User: The target is PRTRC system protein C from Bacteroides, possibly just one domain of it: MALECTNLERVFKYKDTILSDPNPALSADEVLLFYSNHYPELTTSSIKSEISEEGKMVFTFQTTIGTKG

The starting binder is a nanobody, numbered sequentially along its chain: EVQLQASGGGLVQAGGSLRLSCAASGRTSNYYVIAWFRQAPGKEREFVTAILWFLDDKSYTDSVKGRFTISRDNAKNTVYLEMNSLKPEDTAVYYCATAVPGFIVNLRDESDYDYWGQGTQVTVSS

A model of the two together, with the target as the first chain:
Amino acid sequence: MALECTNLERVFKYKDTILSDPNPALSADEVLLFYSNHYPELTTSSIKSEISEEGKMVFTFQTTIGTKG
Amino acid sequence: EVQLQASGGGLVQAGGSLRLSCAASGRTSNYYVIAWFRQAPGKEREFVTAILWFLDDKSYTDSVKGRFTISRDNAKNTVYLEMNSLKPEDTAVYYCATAVPGFIVNLRDESDYDYWGQGTQVTVSS
């Protein structure tokens, strides 16, 4: 039995901004940390993931303003 | 490689409606967003709305929320802008634009868009 590896393009989104994948070896959480240098508020963010109609993996960074879980 | 064609402009009385179209052709699989910008005489071009090709995710400038609706038809590679309750302040040339993926692409910043359609004039009389 072999698992087939799919090379889904990853797309990262924060508010009205599309962010490139800085390194395909990084997890989504590591990408979030990478971009926290540009957007310090991301340190309290969550990540929503979904697959687009075109087969792209889309990660949306969502700030958790006022939320403590 | 992507060509955008905006159409549907015209003259309408205040309170009226228009529907703009932005037809994309060429190699659209590399582009993730279609946006509408507008430029009134003597003013800088400003962001109106944007929609992502791969999600039904939409963004609007505050002055058009509740009056304008952006939608997409993936089968026709076309984005529509339905403009309702039009005001004289909506008078402008409307442009559609798209962006290639980049390091950081701000959907509201015109300088981040790479390909622009020709404008279509919308005139709202009082």

What does the site look like?

Model: The binder's CDR3 forms backbone hydrogen bonds with target Asp16, Ile18 and Ser20 and reaches the helical residues Phe34, Tyr35 and His38. CDR2 covers target strand residues including Val11, Lys13 and Val58. All structures and binding effects here are computed predictions, with no experimental measurements behind them. Each design is compared with the parent, the best one so far.

User: What does p.Ile104Leu + p.Arg108His do?

Model: The predicted effect is negative. In the parent, Ile104 nestles against target Leu19, Tyr35 and His38, and Arg108 forms a salt bridge with target Asp16. Leucine branches differently and histidine is mostly uncharged, so either could matter, but the variant has no reliable pose to inspect.

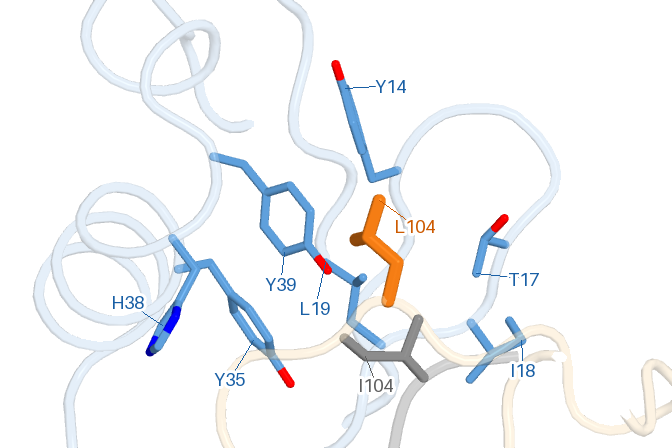
The p.Ile104Leu swap near target Leu19, Tyr35 and His38, with the old side chain gray, the new one orange and target residues blue. In every panel, a dashed line is a polar contact in that particular model; some don't hold up in repeat predictions, and the text doesn't count them.

User: And p.Phe54Val + p.Val105Ile?

Model: This design is expected to be a weaker binder, and its placement is uncertain. The parent's Phe54 lies against target Val11, Ser52 and Val58, a patch valine may be too small to cover. Val105 bonds to target Ile18 through its backbone, which isoleucine could in principle also do.

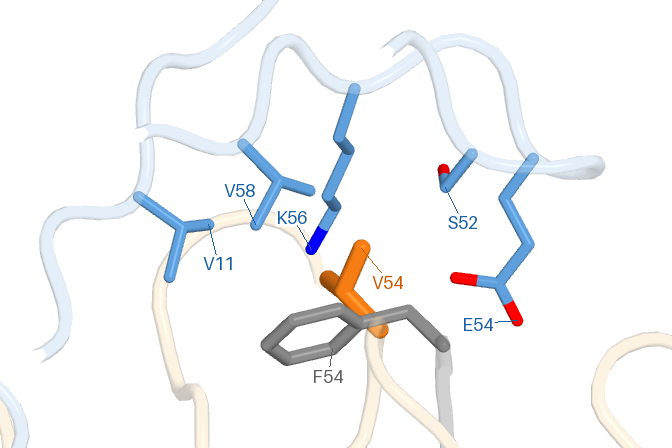
The p.Phe54Val swap beside target Val11, Ser52 and Val58.

User: How about p.Asp57Asn + p.Phe103Leu?

Model: The pair is computed to be unfavorable. Asparagine lacks the charge with which Asp57 pairs with target Lys13, and leucine lacks the ring that Phe103 sets against target Phe34, Tyr35 and His38. No dependable pose emerges to show which matters more.

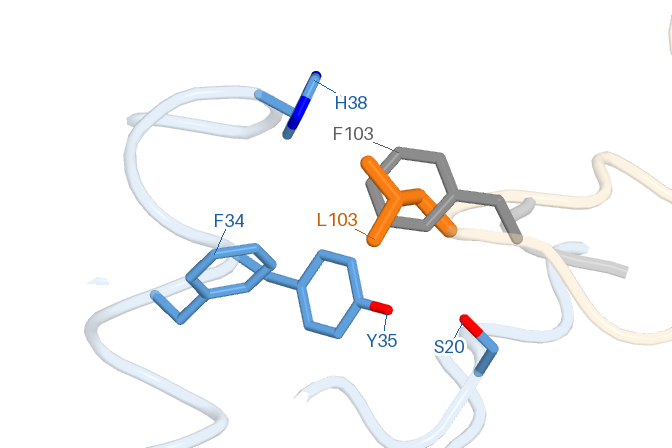
The p.Phe103Leu swap beside target Phe34, Tyr35 and His38.

User: What happens with p.Leu55Tyr + p.Val105His?

Model: The modelled interaction gets weaker, with no clear binding arrangement. Leu55 touches target Val58 in the parent, while Val105 pairs its backbone with target Ile18. Both replacements are bulkier and more polar, which may suit those hydrophobic neighbors poorly.

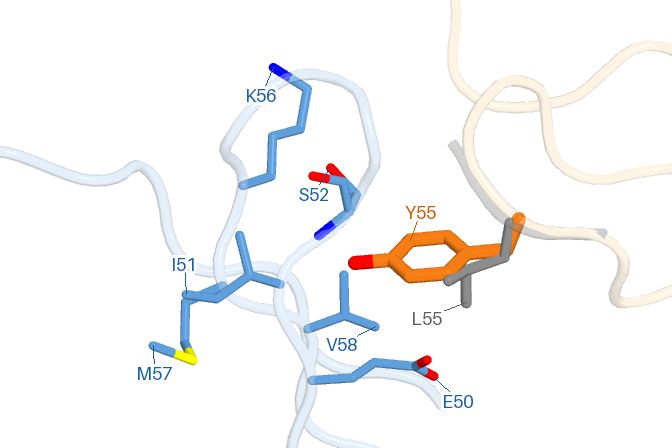
The p.Leu55Tyr swap, overlaid on the parent's pose, near target Glu50, Ser52 and Val58.

User: And p.Asp57Ser + p.Ser59Glu?

Model: That is predicted to be harmful. Serine cannot reproduce Asp57's salt bridge to target Lys13, and glutamate puts a negative charge where Ser59 hydrogen-bonds to the acidic target Asp16. Repulsion is plausible, though the variant's pose is too uncertain to confirm it.

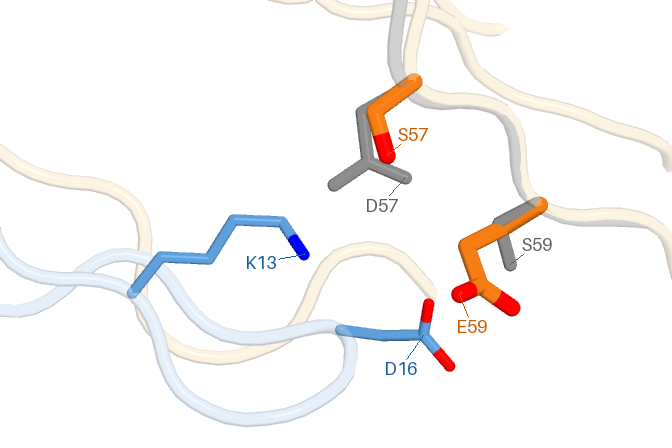
The p.Asp57Ser + p.Ser59Glu swaps, overlaid on the parent's pose, with target Lys13 and Asp16.

User: What about p.Phe54Leu + p.Gly102Asn?

Model: A weaker binder is expected, without a trustworthy pose. Leucine stays hydrophobic but offers target Val11, Ser52 and Val58 less surface than Phe54 does. Gly102 only grazes target Ser20, yet its flexibility may help shape CDR3.

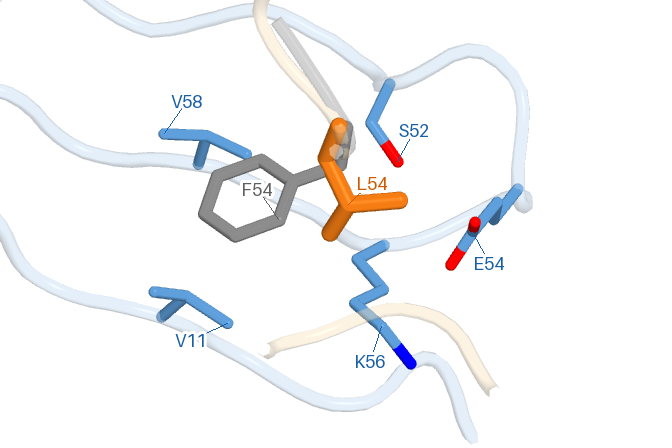
The p.Phe54Leu swap, overlaid on the parent's pose, near target Val11, Ser52 and Val58.

User: How does p.Tyr32Phe + p.Gly102Thr fare?

Model: Its predicted effect is negative. Tyr32 leans on target Lys56 and hydrogen-bonds to target Glu9, and phenylalanine lacks its hydroxyl. Threonine also restricts the backbone more than glycine does. With the binder's position unresolved, the cause stays open.

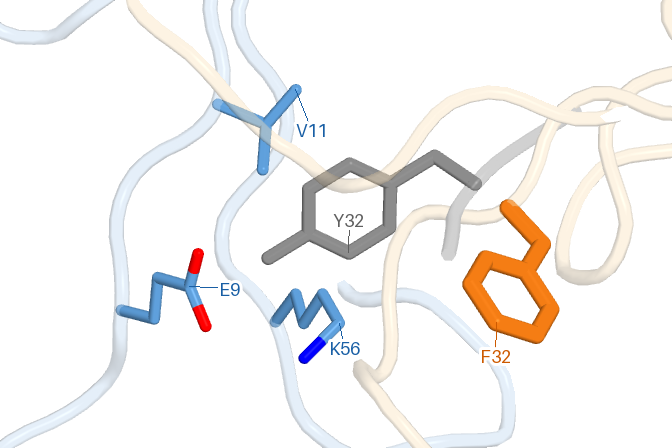
The p.Tyr32Phe swap, overlaid on the parent's pose, with target Glu9 and Lys56.

User: And p.Leu52Asp + p.Ile104Pro?

Model: These swaps are computed to be unfavorable and leave no convincing pose. Aspartate brings a short, charged side chain to Leu52's contact with target Ile18. Proline stiffens CDR3 and probably cannot reach target Tyr35 and His38 as Ile104 does.

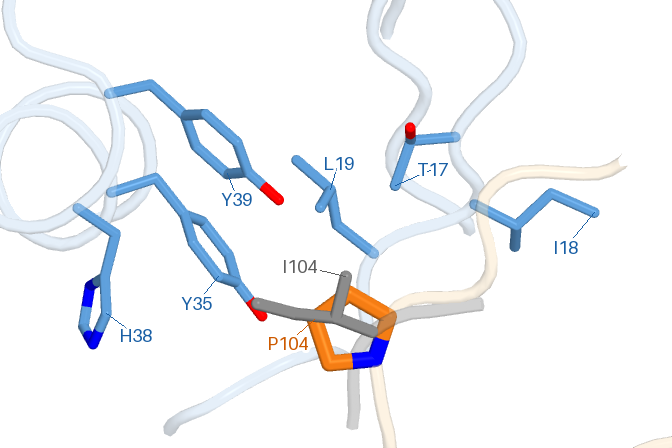
The p.Ile104Pro swap near target Leu19, Tyr35 and His38.

User: What does p.Ile104Met + p.Leu107Ile do?

Model: The modelled interaction gets stronger, and this design becomes the parent. Met104 keeps the contacts with target Leu19, Tyr35 and His38 and also reaches Tyr39, plausibly because it is long and flexible. Ile107 retains the backbone bond and side-chain contact with target Asp16 while adding Ile18. Either swap could supply the gain.

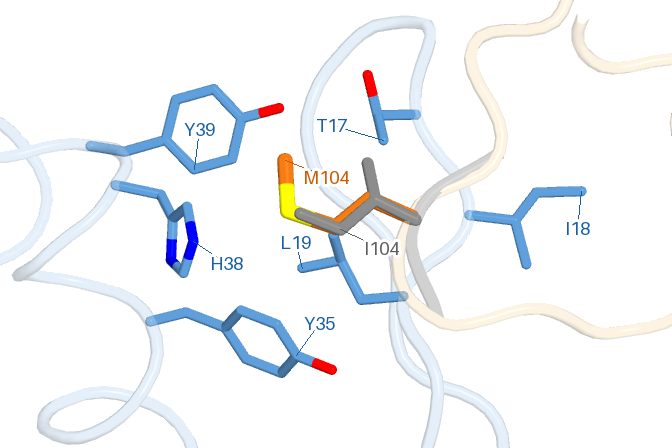
The p.Ile104Met swap among target Leu19, Tyr35, His38 and Tyr39.

User: How about p.Gly102Tyr + p.Phe103Leu?

Model: The combination is predicted to be harmful, and the complex is poorly defined. Tyrosine adds bulk where Gly102 skims target Ser20, and leucine removes the ring facing target Phe34, Tyr35 and His38. Both designs with Leu103 fall short, but each carries another swap.

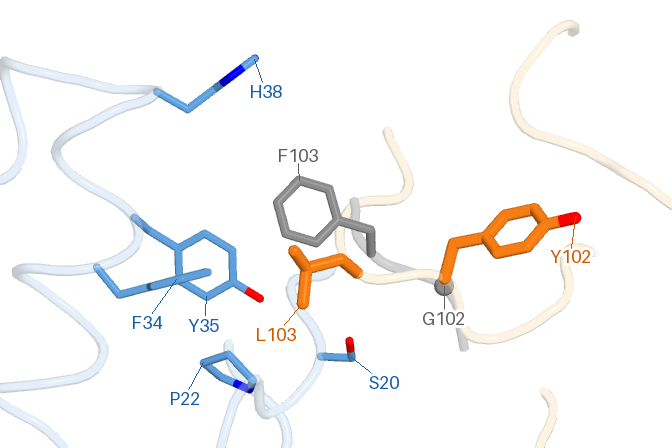
The p.Gly102Tyr + p.Phe103Leu swaps near target Ser20, Phe34, Tyr35 and His38.

User: And p.Met104Phe + p.Asn106Thr?

Model: This is expected to be a much weaker binder. A rigid ring may not fit where Met104 lies among target Leu19, Tyr35, His38 and Tyr39. Asn106 only brushes target Asp16 and Thr17, though it could support the loop's shape. There is no credible pose to settle it.

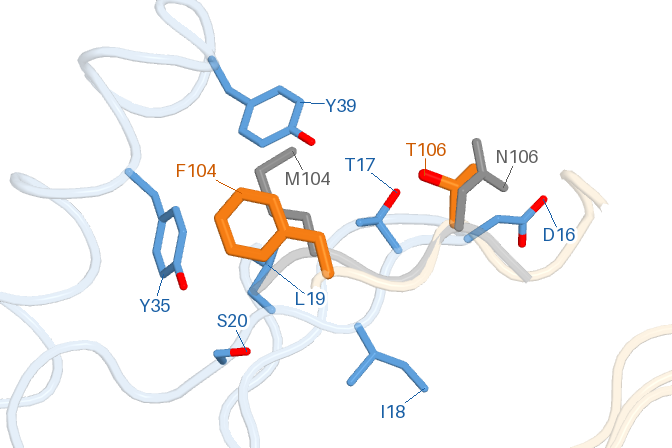
The p.Met104Phe + p.Asn106Thr swaps near target Asp16, Thr17, Leu19 and Tyr35.

User: What about p.Ser29Leu + p.Leu55Arg?

Model: The predicted effect is strongly negative, with no reliable docking. Ser29 has no lasting target contact, while Leu55 now rests against target Glu50 and Val58. Arginine might seem a partner for that glutamate, but it may fit the hydrophobic contact poorly.

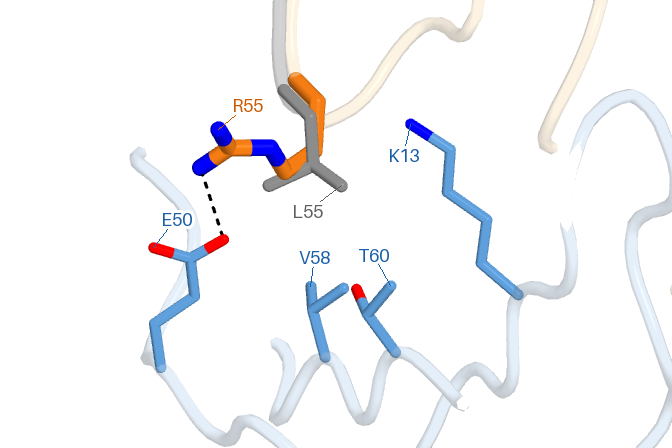
The p.Leu55Arg swap near target Lys13, Glu50 and Val58.

User: What happens with p.Ile34Met + p.Leu52Glu?

Model: The pair is computed to be favorable and is carried forward. Glu52 trades leucine's contacts with target Lys13 and Ile18 for a salt bridge to Lys13. Position 34 has no stable target contact before or after, so the bridge is the likelier explanation. The earlier Asp52 may have been too short, or undermined by its accompanying proline.

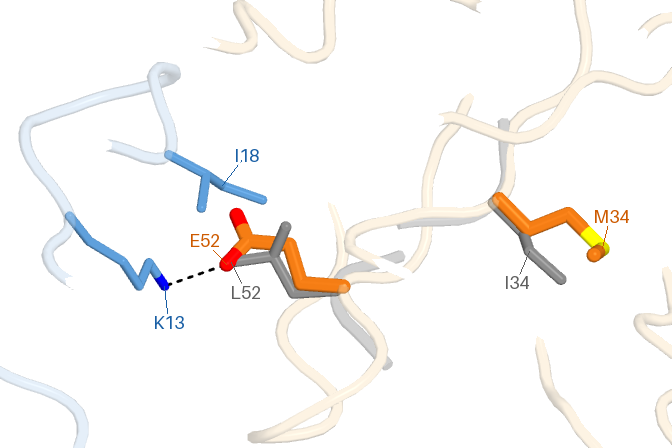
The p.Ile34Met + p.Leu52Glu swaps with target Lys13 and Ile18.

User: And p.Gly102Leu + p.Asn106Ser?

Model: The modelled interaction gets much weaker, and no pose is well supported. Gly102 lightly touches target Ser20, as Asn106 does target Asp16 and Thr17. Such faint contacts do not explain the drop; a changed CDR3 shape might.

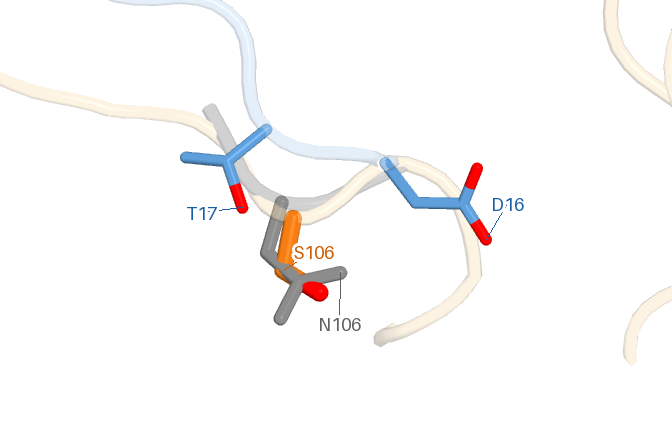
The p.Asn106Ser swap beside target Asp16 and Thr17.

User: How does p.Phe103Asp + p.Ile107Arg fare?

Model: It is predicted to be very harmful. Both swaps put charges into hydrophobic contacts: Phe103 against target Phe34 and Tyr35, and Ile107 against target Ile18. Arginine could in theory pair with target Asp16, but no dependable pose shows that.

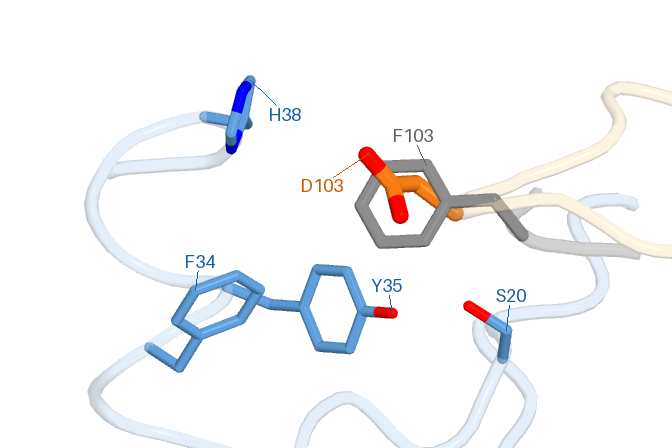
The p.Phe103Asp swap beside target Phe34, Tyr35 and His38.

User: What does p.Val33Ala + p.Trp53Phe do?

Model: This design is expected to be a stronger binder and becomes the parent. Ala33 gives up valine's faint contact with target Ile18, and Phe53 grazes target Glu54 just as tryptophan did. The gains appear nearby: Glu52 now lies against target Lys13, and Phe54 against target Ile18. The smaller side chains may let CDR2 settle closer.

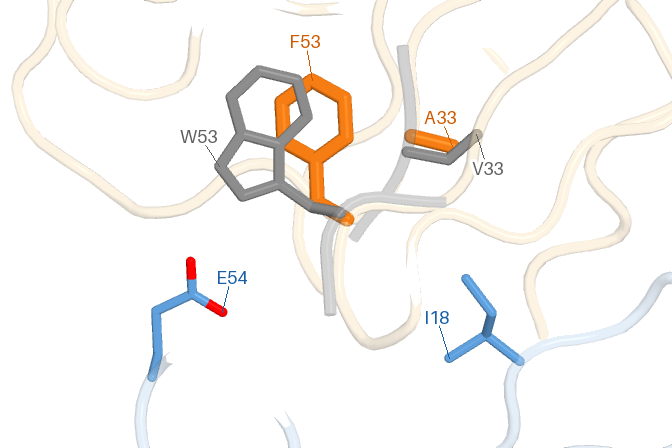
The p.Val33Ala + p.Trp53Phe swaps with target Ile18 and Glu54.

User: And p.Lys58Thr + p.Met104Pro?

Model: The predicted effect is negative. Position 58 makes no consistent target contact either way. Pro104 only brushes target Thr17, Ile18 and Leu19, losing methionine's hold on Tyr35, His38 and Tyr39. Binder Phe103 gains contacts with target Ile18, Leu19 and Ser20 but loses its hydrogen bonds to Ser20, and binder Tyr32 leaves target Ile18. Proline probably distorts the loop.

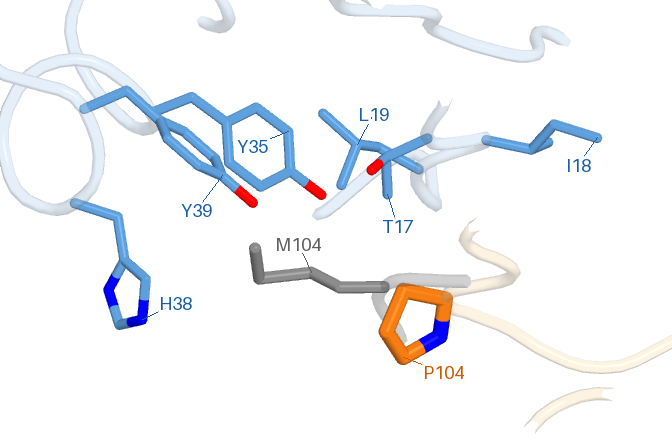
The p.Met104Pro swap near target Ile18, Leu19, Tyr35 and Tyr39.

User: What about p.Asn30Tyr + p.Ile107Asn?

Model: The pair is computed to be highly unfavorable, with the binder's placement unclear. Asn30 only skims target Lys56, where tyrosine adds bulk. Ile107 sits against target Asp16 and Ile18, and polar asparagine is probably a poor substitute beside the latter.

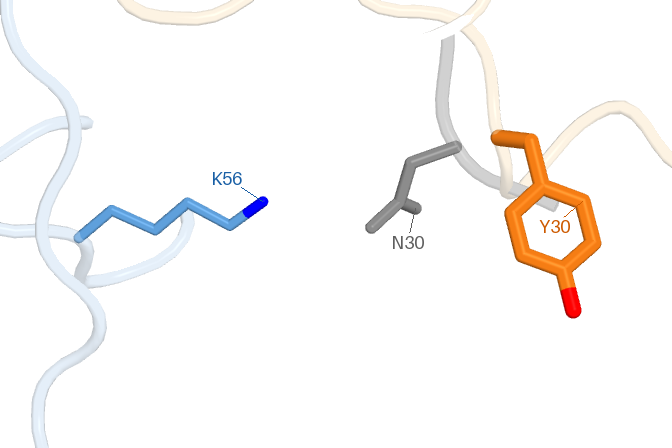
The p.Asn30Tyr swap, overlaid on the parent's pose, near target Lys56.

User: Which design is best overall?

Model: The one carrying p.Val33Ala + p.Ile34Met + p.Leu52Glu + p.Trp53Phe + p.Ile104Met + p.Leu107Ile: EVQLQASGGGLVQAGGSLRLSCAASGRTSNYYAMAWFRQAPGKEREFVTAIEFFLDDKSYTDSVKGRFTISRDNAKNTVYLEMNSLKPEDTAVYYCATAVPGFMVNIRDESDYDYWGQGTQVTVSS

It is expected to be a much stronger binder than the start, though its modelled interface is only moderately certain.

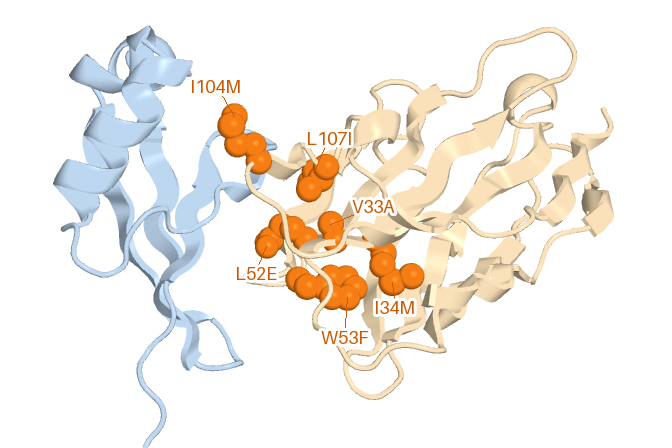
The whole final complex, with the target pale blue, the binder pale orange and side chains differing from the start as orange spheres.

User: So what does this target want from a binder?

Model: The predictions favor a CDR3 whose backbone at 103, 105 and 107 pairs with target Ser20, Ile18 and Asp16. They favor aromatic Phe103 and flexible, hydrophobic Met104 against the target's helical patch, Ile107 against target Ile18, and Arg108 opposite target Asp16. In CDR2, they favor acidic Glu52 and Asp57 around target Lys13, with hydrophobic Phe54 and Leu55 over target Val11 and Val58.

Because swaps come in pairs, individual effects remain inferences. Still, the predictions argue against replacing the binder's Gly102 or Asn106, putting proline or phenylalanine at 104, shrinking Phe54 or Phe103, removing the charge at 57, and placing polar or charged side chains at 55, 103 or 107.